The target was a mannose-binding lectin from Mycobacteriales, possibly a single domain of it: MGDTLTEGQKLEKGGSLTSNNGAYTLTLQDDGNLVLEARGQAVWSTSTNGQDVVRAEVQTDGNFVLYTSEKPVWHTDTKGKKDVKLVLQDDRNLVLYAADGPAWSSKTETSEPPPPAPEAAAPEPEVAPAAVEEPAPPAGT

The starting binder was a nanobody of 113 residues: DVQLVESGGGLVQPGGSLRLSCAASESSFFSKPPAWYRQGPGEQRELVAVIFSRDVTNYADSVKGRFTISRDNAKNMVYLLMSNLRPEDTAVYYCNRFGGGPWGQGTQVTVSS

A model of the two together, with the target as the first chain:
């Protein structure tokens, strides 16, 4: 699914977008919430948890809409915009672009570096605690 | 501020091809969709192409099918491959992010017989 939805495309339950740098995800969770995460930490959502949202769709009429089986429950209010694309950017922002420019955004952009990817942990047996050294002061600030 | 350097322009005959390059001074340039614009004599700057992802692009109707935008994020580069050039493609070409920002000097493309 990549980092972009185009007209007629949708996320279904458990579906996600991932930013090109790998740090950010937008997921339609099984509880019905659409959540933007930075390395698993929630940054923004539609606050639709607890509703039975079955899809989040970029519509050919220019709107991005979350639907239950019965009704819409959240939208970007961008009906009428042409050639829309929803992009999860490497600056953490979620933007709906139209042919004439950005039409909507989550306003979650950051200039900070993305959080590092988790390291794959190799299994190791526990060993006795080593002597504790005083931690160095944090760099910068 | 990101510094942008466009290159690859020149004089070319109708039907010819050119590849334009844009060097961005910082990788942060690529956090938003890269784009090419152009400005012909006496005209306003107009959008030519945008790349949202490898497979998702948008082109002005006047260049669709003839121009291809691409990017190489590892090299901080954006490209515009122009083929089957026409006299009306004569312009100064600029790269930027979709929505604009600081502009470079651009690179002149002149299509004439």
């Amino acid at each position: 699914m990549g980092d972009t939805l185009t007209e007629g495309q949708k996320l279904e339950k458990g579906g996600s977008l991932t930013s090109n740098n790998g740090a950010y995800t937008l997921t339609l969770q099984d509880d019905g919430n659409l959540v933007l995460e930075a390395r698993g930490q929630a940054v923004w959502s539609t606050s639709t948890n607890g509703q039975d949202v079955v899809r989040a769709e970029v519509q050919t009429d220019g709107n991005f809409v979350l639907y239950t089986s019965e009704k819409p429950v959240w939208h970007t209010d961008t009906k009428g915009k042409k050639d829309v694309k929803l992009v999860l950017q490497d600056d953490r922002n979620l933007v709906l672009y139209a042919a004439d420019g950005p039409a909507w955004s989550s306003k979650t952009e950051t200039s900070e570096p993305p959080p590092p990817a988790p390291e794959a942990a190799a299994p190791e047996p526990e060993v006795a605690p080593a002597a504790v050294e005083e931690p160095a002061p944090p760099a910068g600030t | 501020d990101v510094q942008l350097v466009e290159s690859g322009g020149g004089l070319v005959q109708p039907g010819g091809s050119l590849r334009l390059s844009c060097a961005a001074s910082e990788s942060s340039f690529f956090s938003k969709p890269p784009a090419w614009y152009r400005q012909g004599p006496g005209e306003q700057r107009e959008l030519v192409a945008v790349i949202f992802s490898r497979d998702v692009t948008n082109y002005a109707d006047s260049v669709k099918g003839r121009f291809t935008i691409s990017r190489d994020n590892a090299k901080n580069m954006v490209y515009l491959l122009m083929s089957n050039l026409r006299p009306e493609d004569t312009a100064v070409y600029y790269c930027n992010r979709f929505g604009g920002g600081p502009w470079g000097q651009g690179t002149q493309v002149t299509v004439s017989s």

The site combined a strand surface, carrying target K85, V87, Q89 and Y97, with surrounding loops at the N-terminus, around D90 and from A98 to P102. In the starting binder, S31 of CDR1 lay against target D90 and D91, and P33 against target Y97. From CDR2, F52 touched target K85 and Y97, and V56 touched target T6 and K85. F98 of CDR3 met target Y97 and G101. Positions are numbered sequentially along each chain, not by an antibody scheme.

All structures and binding outcomes here were computed, and none was measured in the lab. Each mutant was made from and compared with the best design so far, called the reference.

## Mutant 1: positions 98 and 99

Two swaps were made in CDR3, F to Y at position 98 and G to F at position 99. F98 had rested on target Y97 and G101, while G99 had no steady contact. The change seemed to help predicted binding greatly, and both swaps were carried forward.

Binder Y98 stayed against target Y97 and added a hydrogen bond to the backbone of target A98, while F99 covered target D100, G101 and P102. Binder K32 also gained a salt bridge to target D91, and F52 reached target V87. The new hydroxyl and the larger contact surface could each have contributed.

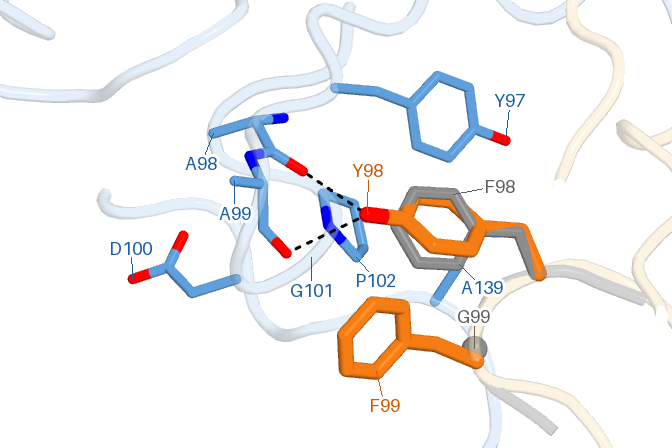
The swaps F to Y at 98 and G to F at 99 near target Y97 to P102, with old side chains gray, new ones orange and target residues blue. Only one of the repeated predictions is pictured each time, with dashes for its possible hydrogen bonds; the text counts only contacts that most of the models share.

## Mutant 2: positions 32 and 98

This mutant combined K to Y at position 32 with Y to F at position 98. K32 had formed salt bridges with target D91 and E109, and Y98 had touched target Y97 and bonded to the A98 backbone. What the pair did to predicted binding was weaken it severely.

No reliable pose emerged. Losing either the positive charge or the hydroxyl could have been responsible.

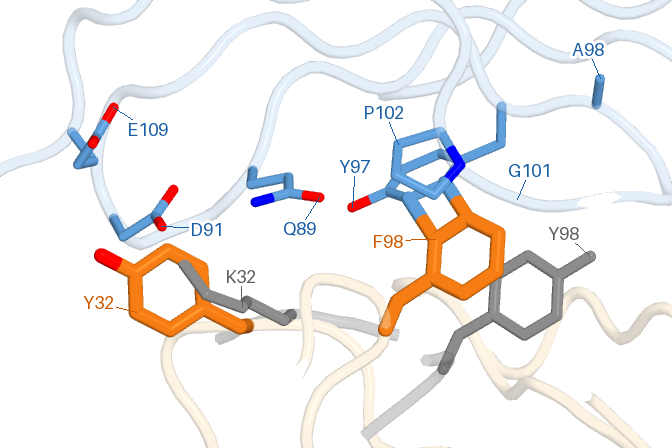
The swaps K to Y at 32 and Y to F at 98, with target D91, Y97, A98 and E109.

## Mutant 3: positions 31, 52 and 98

The swaps were S to K at position 31, F to L at position 52 and Y to K at position 98. S31 had adjoined target D90 and D91, F52 had spanned target K85, V87 and Y97, and Y98 had met target Y97 and A98. With all three, the binder was predicted to grip far worse.

It could not be placed with confidence. Removing both aromatic rings from around target Y97 was a plausible cause, though no swap could be blamed individually.

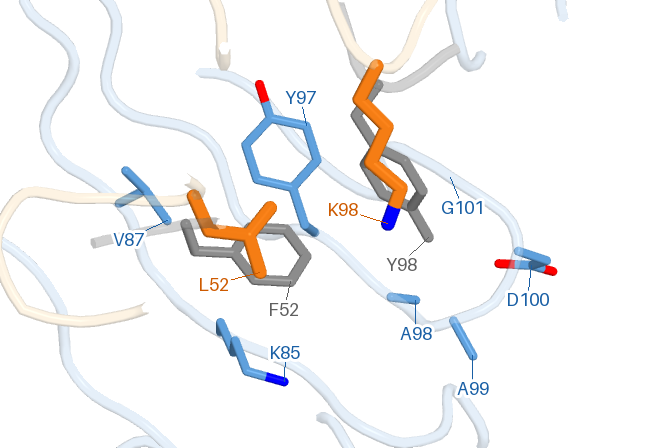
The swaps F to L at 52 and Y to K at 98, with target K85, V87, Y97 and A98.

## Mutant 4: positions 52 and 101

Here F to V at position 52 came with G to L at position 101. F52 had covered target K85, V87 and Y97, whereas binder G101 had no lasting contact. The pair amounted to a major downgrade in modelled binding.

V52 reached only target K85, and L101 found no steady partner. Binder P33 picked up target Q89, and S53 bonded to target D3 and T4, but the links from K32 to target E109 and from Y98 to the target A98 backbone disappeared. Valine was probably too short to span the strands, although an effect of L101 could not be excluded.

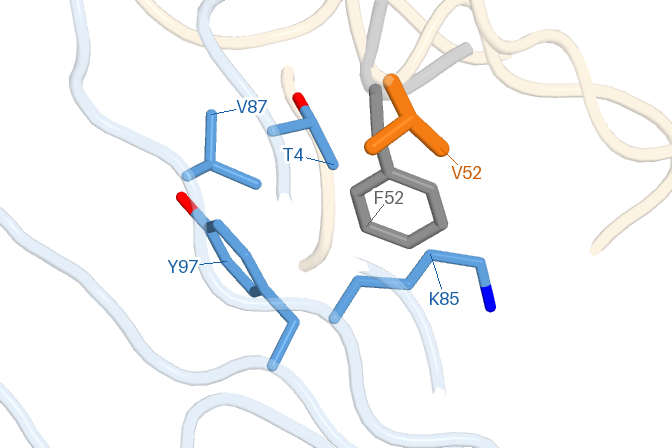
The swap F to V at 52, with target T4, K85, V87 and Y97.

## Mutant 5: position 99

The only swap was F to A at position 99, where the ring had lain along target D100, G101 and P102. The predicted grip tightened, and this mutant became the reference.

A99 merely grazed target P102, but neighbouring Y98 now touched target G101 and hydrogen-bonded to its backbone. The smaller residue may have let Y98 settle closer to the loop. The ring at 99 was apparently dispensable in this background.

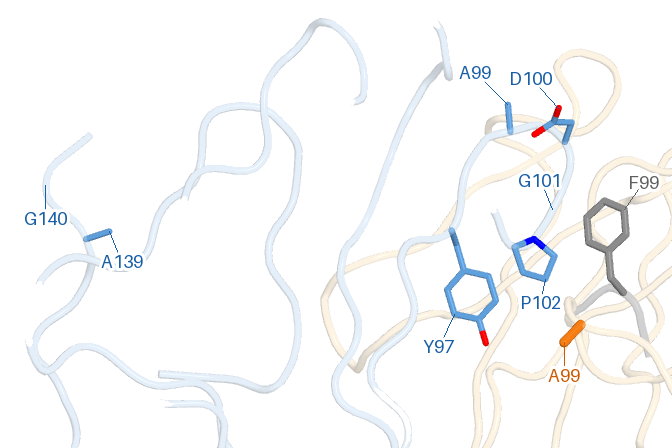
The swap F to A at 99, with target D100, G101 and P102.

## Mutant 6: position 52

The swap was F to W at position 52, replacing the CDR2 ring that sat across target K85, V87 and Y97. This seemed to hurt modelled binding badly.

W52 kept target K85 and Y97 but lost V87. Binder V56 also left target K85, and N58 lost its hydrogen bond to target D83. The bulkier ring probably displaced its CDR2 neighbours, suggesting that size and shape mattered as well as aromatic character.

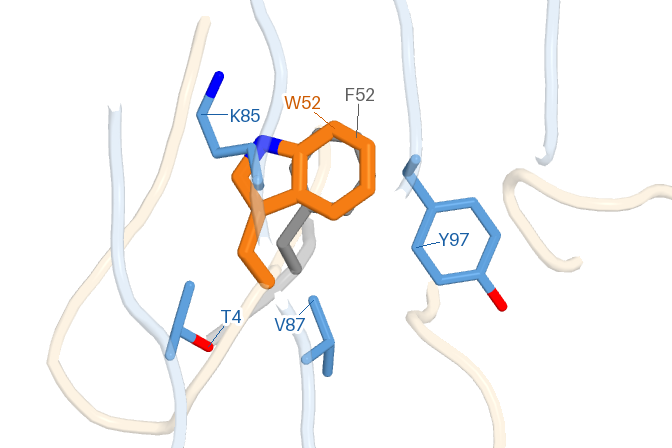
The swap F to W at 52, with target T4, K85, V87 and Y97.

## Mutant 7: position 99

This mutant carried A to N at position 99, where alanine had just brushed target P102. Its predicted effect was to weaken binding.

N99 made no steady contact. Binder S31 gained a backbone hydrogen bond with target D90, and K32 and P33 met target Q89. However, K32 lost its salt bridge to target D91, and N58 and Y98 lost their bonds to target D83 and A98. The binder seemed to have shifted, trading useful polar links for poorer contacts.

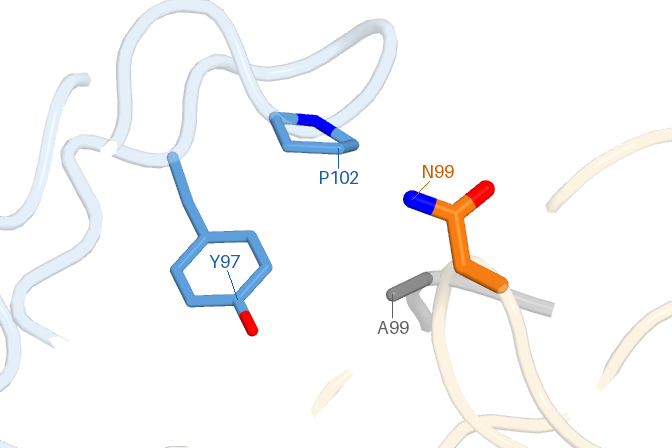
The swap A to N at 99, with target Y97 and P102.

## Mutant 8: position 32

The swap K to Y at position 32 was made alone, replacing the lysine that paired with target D91 and E109. With it, the binder was expected to grip the target much worse.

The model found no dependable pose. This swap could therefore have accounted for the loss in mutant 2 by itself. A neutral, rigid ring probably suited this acidic patch less well than a flexible, positive side chain.

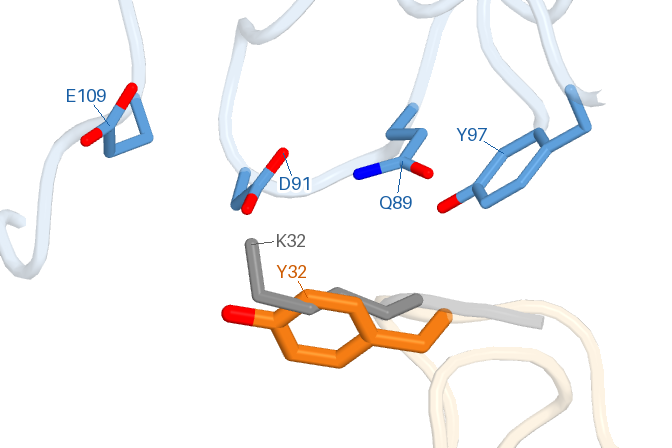
The swap K to Y at 32, with target Q89, D91, Y97 and E109.

## Mutant 9: position 53

In CDR2, the swap was S to N at position 53, where serine had lightly touched target D3 and T4. It ranked as a steep downgrade in predicted binding.

N53 hydrogen-bonded to both of those residues, while binder N58 lost its bond to target K85. The new bonds evidently did not compensate, perhaps because fitting a larger side chain against the target's N-terminus pushed CDR2 out of place.

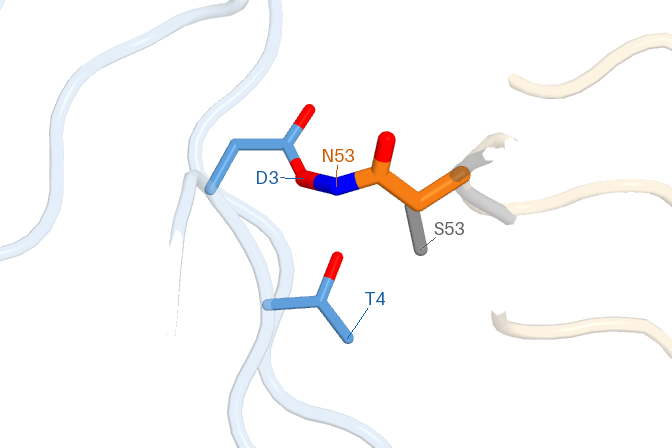
The swap S to N at 53, with target D3 and T4.

## Mutant 10: positions 32 and 99

The swaps were K to R at position 32 and A to F at position 99. K32 had bridged to target D91 and E109, and A99 had skimmed target P102. The modelled grip loosened sharply.

R32 lay against target Q89 and formed neither salt bridge. F99 again covered target D100 to P102, and S31 gained a backbone bond with target D90. Binder Y98 lost its contact with target G101 and its bonds to the target A99 and G101 backbones. Keeping the charge at 32 had not preserved the ion pairs, and the ring at 99 probably undid the gain of mutant 5.

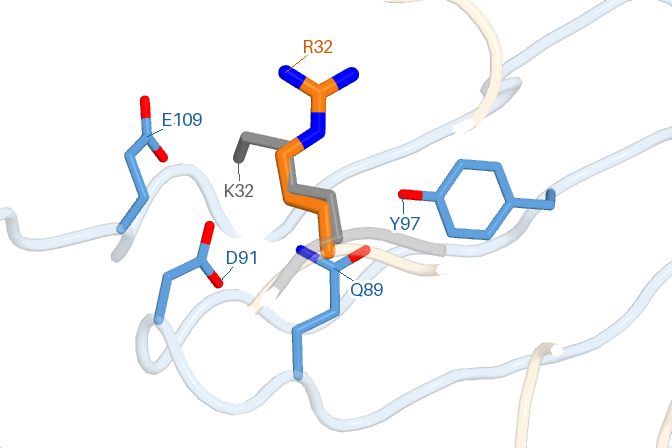
The swap K to R at 32, with target Q89, D91, Y97 and E109.

## Mutant 11: positions 32, 53 and 99

This mutant joined K to R at position 32, S to G at position 53 and A to F at position 99. In the reference, K32 paired with target D91 and E109, S53 grazed target D3 and T4, and A99 grazed target P102. The combination seemed to help predicted binding, and all three swaps were carried forward.

R32 only brushed target Q89, D91 and Y97. F99 rested on target D100 and G101, while Y98 lost its hold on target G101. G53 lay lightly against target D3, T4 and V87, and binder R54 gained a backbone hydrogen bond to target D3 and a contact with target N20.

Glycine was the only difference from mutant 10, so it earned the credit in this background. Removing the side chain probably gave CDR2 the room or flexibility to approach the target's N-terminus.

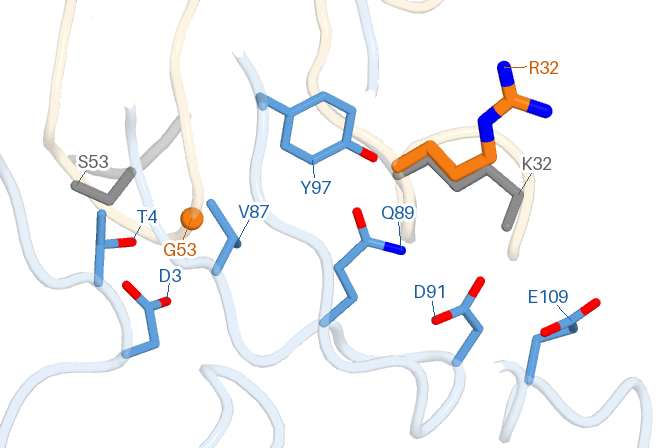
The swaps K to R at 32 and S to G at 53, with target D3, T4, V87, Q89, D91 and Y97.

## Mutant 12: positions 52 and 58

The swaps were F to S at position 52 and N to A at position 58. F52 had covered target K85, V87 and Y97, and N58 had hydrogen-bonded to target D83 and K85. Together they greatly weakened predicted binding.

No convincing pose remained. CDR2 had given up both a hydrophobic surface and a polar anchor, and their separate costs were unknown.

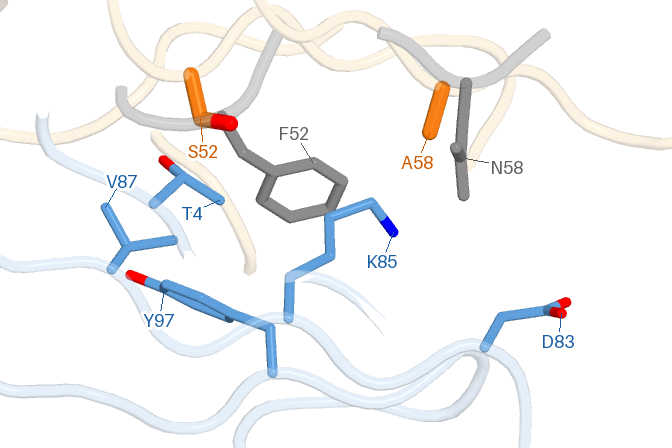
The swaps F to S at 52 and N to A at 58, with target D83, K85, V87 and Y97.

## Mutant 13: positions 33 and 98

Here P to Y at position 33 accompanied Y to M at position 98. Both old residues had touched target Y97, and Y98 had also bonded to the backbones of target A98 and A99. With these swaps, the computed grip was far worse.

The binder's placement became uncertain. Methionine lacked the ring and hydroxyl, and tyrosine at 33 may have crowded target Y97 or reshaped CDR1.

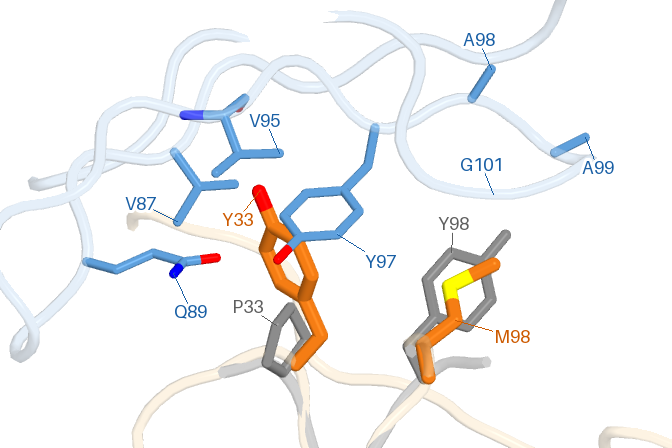
The swaps P to Y at 33 and Y to M at 98, laid onto the reference pose, with target Q89, Y97, A98 and A99.

## Mutant 14: positions 32 and 53

The swaps were R to Y at position 32 and G to S at position 53. R32 had made light contact with target Q89, D91 and Y97, and G53 with target D3, T4 and V87. The pair was a large downgrade to expected binding.

Again there was no trustworthy pose. Either swap might have sufficed, since Y32 had been costly in mutant 8 and S53 was all that separated mutant 10 from this reference.

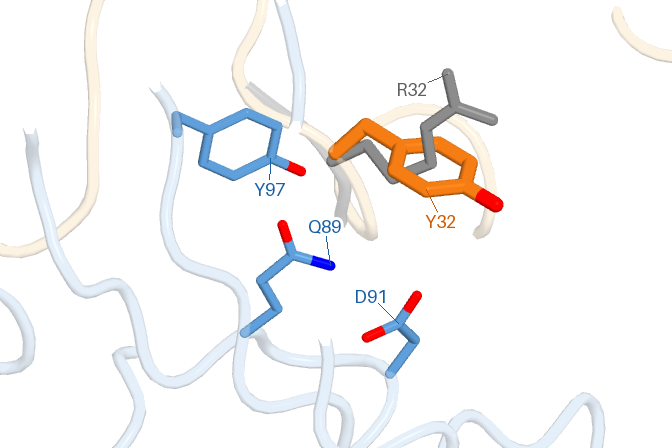
The swap R to Y at 32, laid onto the reference pose, with target Q89, D91 and Y97.

## Mutant 15: position 56

The swap was V to S at position 56, where valine had nestled against target T4, T6 and K85. The predicted grip loosened drastically.

S56 kept only faint contact with the same residues. Valine's branched, nonpolar side chain had probably filled the space between the threonines and the lysine's hydrocarbon stem, which a small polar group could not do.

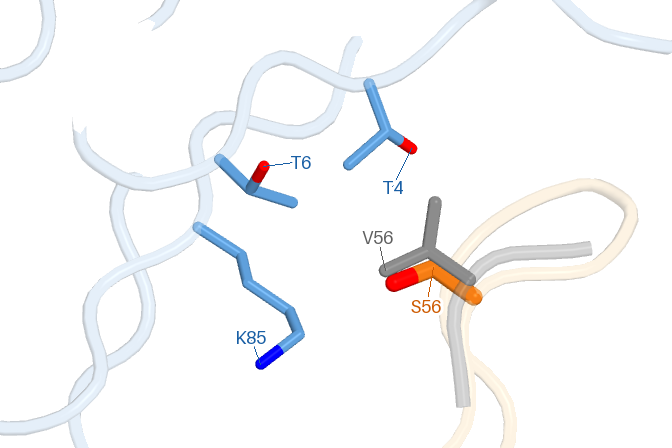
The swap V to S at 56, with target T4, T6 and K85.

## Mutant 16: positions 31 and 99

This mutant paired S to N at position 31 with F to Y at position 99. S31 had sat against target D90 and D91, and F99 against target D100 and G101. The change seemed to hurt modelled binding, and neither swap was kept.

N31 retained the same partners, whereas Y99 moved to target P102. That shift may have been the cost, but the contacts did not settle which swap was responsible.

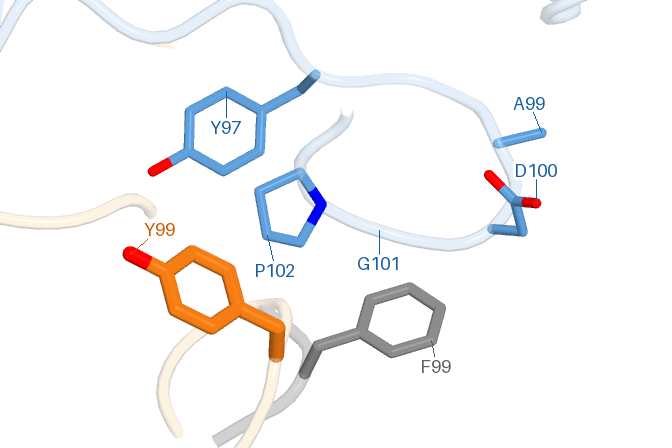
The swap F to Y at 99, with target D100, G101 and P102.

## The resulting design

The best design was mutant 11: DVQLVESGGGLVQPGGSLRLSCAASESSFFSRPPAWYRQGPGEQRELVAVIFGRDVTNYADSVKGRFTISRDNAKNMVYLLMSNLRPEDTAVYYCNRYFGGPWGQGTQVTVSS

It differed from the start by K to R at position 32, S to G at 53, F to Y at 98 and G to F at 99. Its predicted binding was far better, and its interface was modelled with confidence.

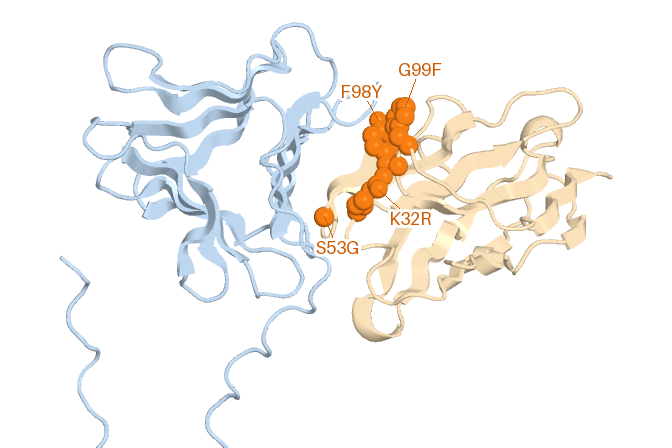
The whole final complex, with the target pale blue, the binder pale orange and side chains that differ from the start as orange spheres.

## What the predictions favored

The predictions favored an interface centred on target Y97, enclosed by binder P33, F52 and Y98. Position 52 suited phenylalanine, which spanned target K85, V87 and Y97. Tryptophan was costly, as was every mutant with a smaller residue there, though those all carried other swaps. Tyrosine at 98, never tested alone, offered both ring contact and hydrogen bonds to the target backbone.

The rest of CDR2 favored nonpolar V56 against target T4, T6 and K85, and glycine at 53, where serine and asparagine fared worse. N58 supplied hydrogen bonds to target D83 and K85. In CDR1, S31 sat by target D90 and D91, and position 32 accepted lysine, or arginine when accompanied by G53. Position 99 took alanine or phenylalanine, depending on the background.

The swaps to avoid were tyrosine at 32, a change of size at 52, serine at 56 and asparagine at 53 or 99. Added contacts did not reliably improve predicted binding, especially when established ones were lost nearby.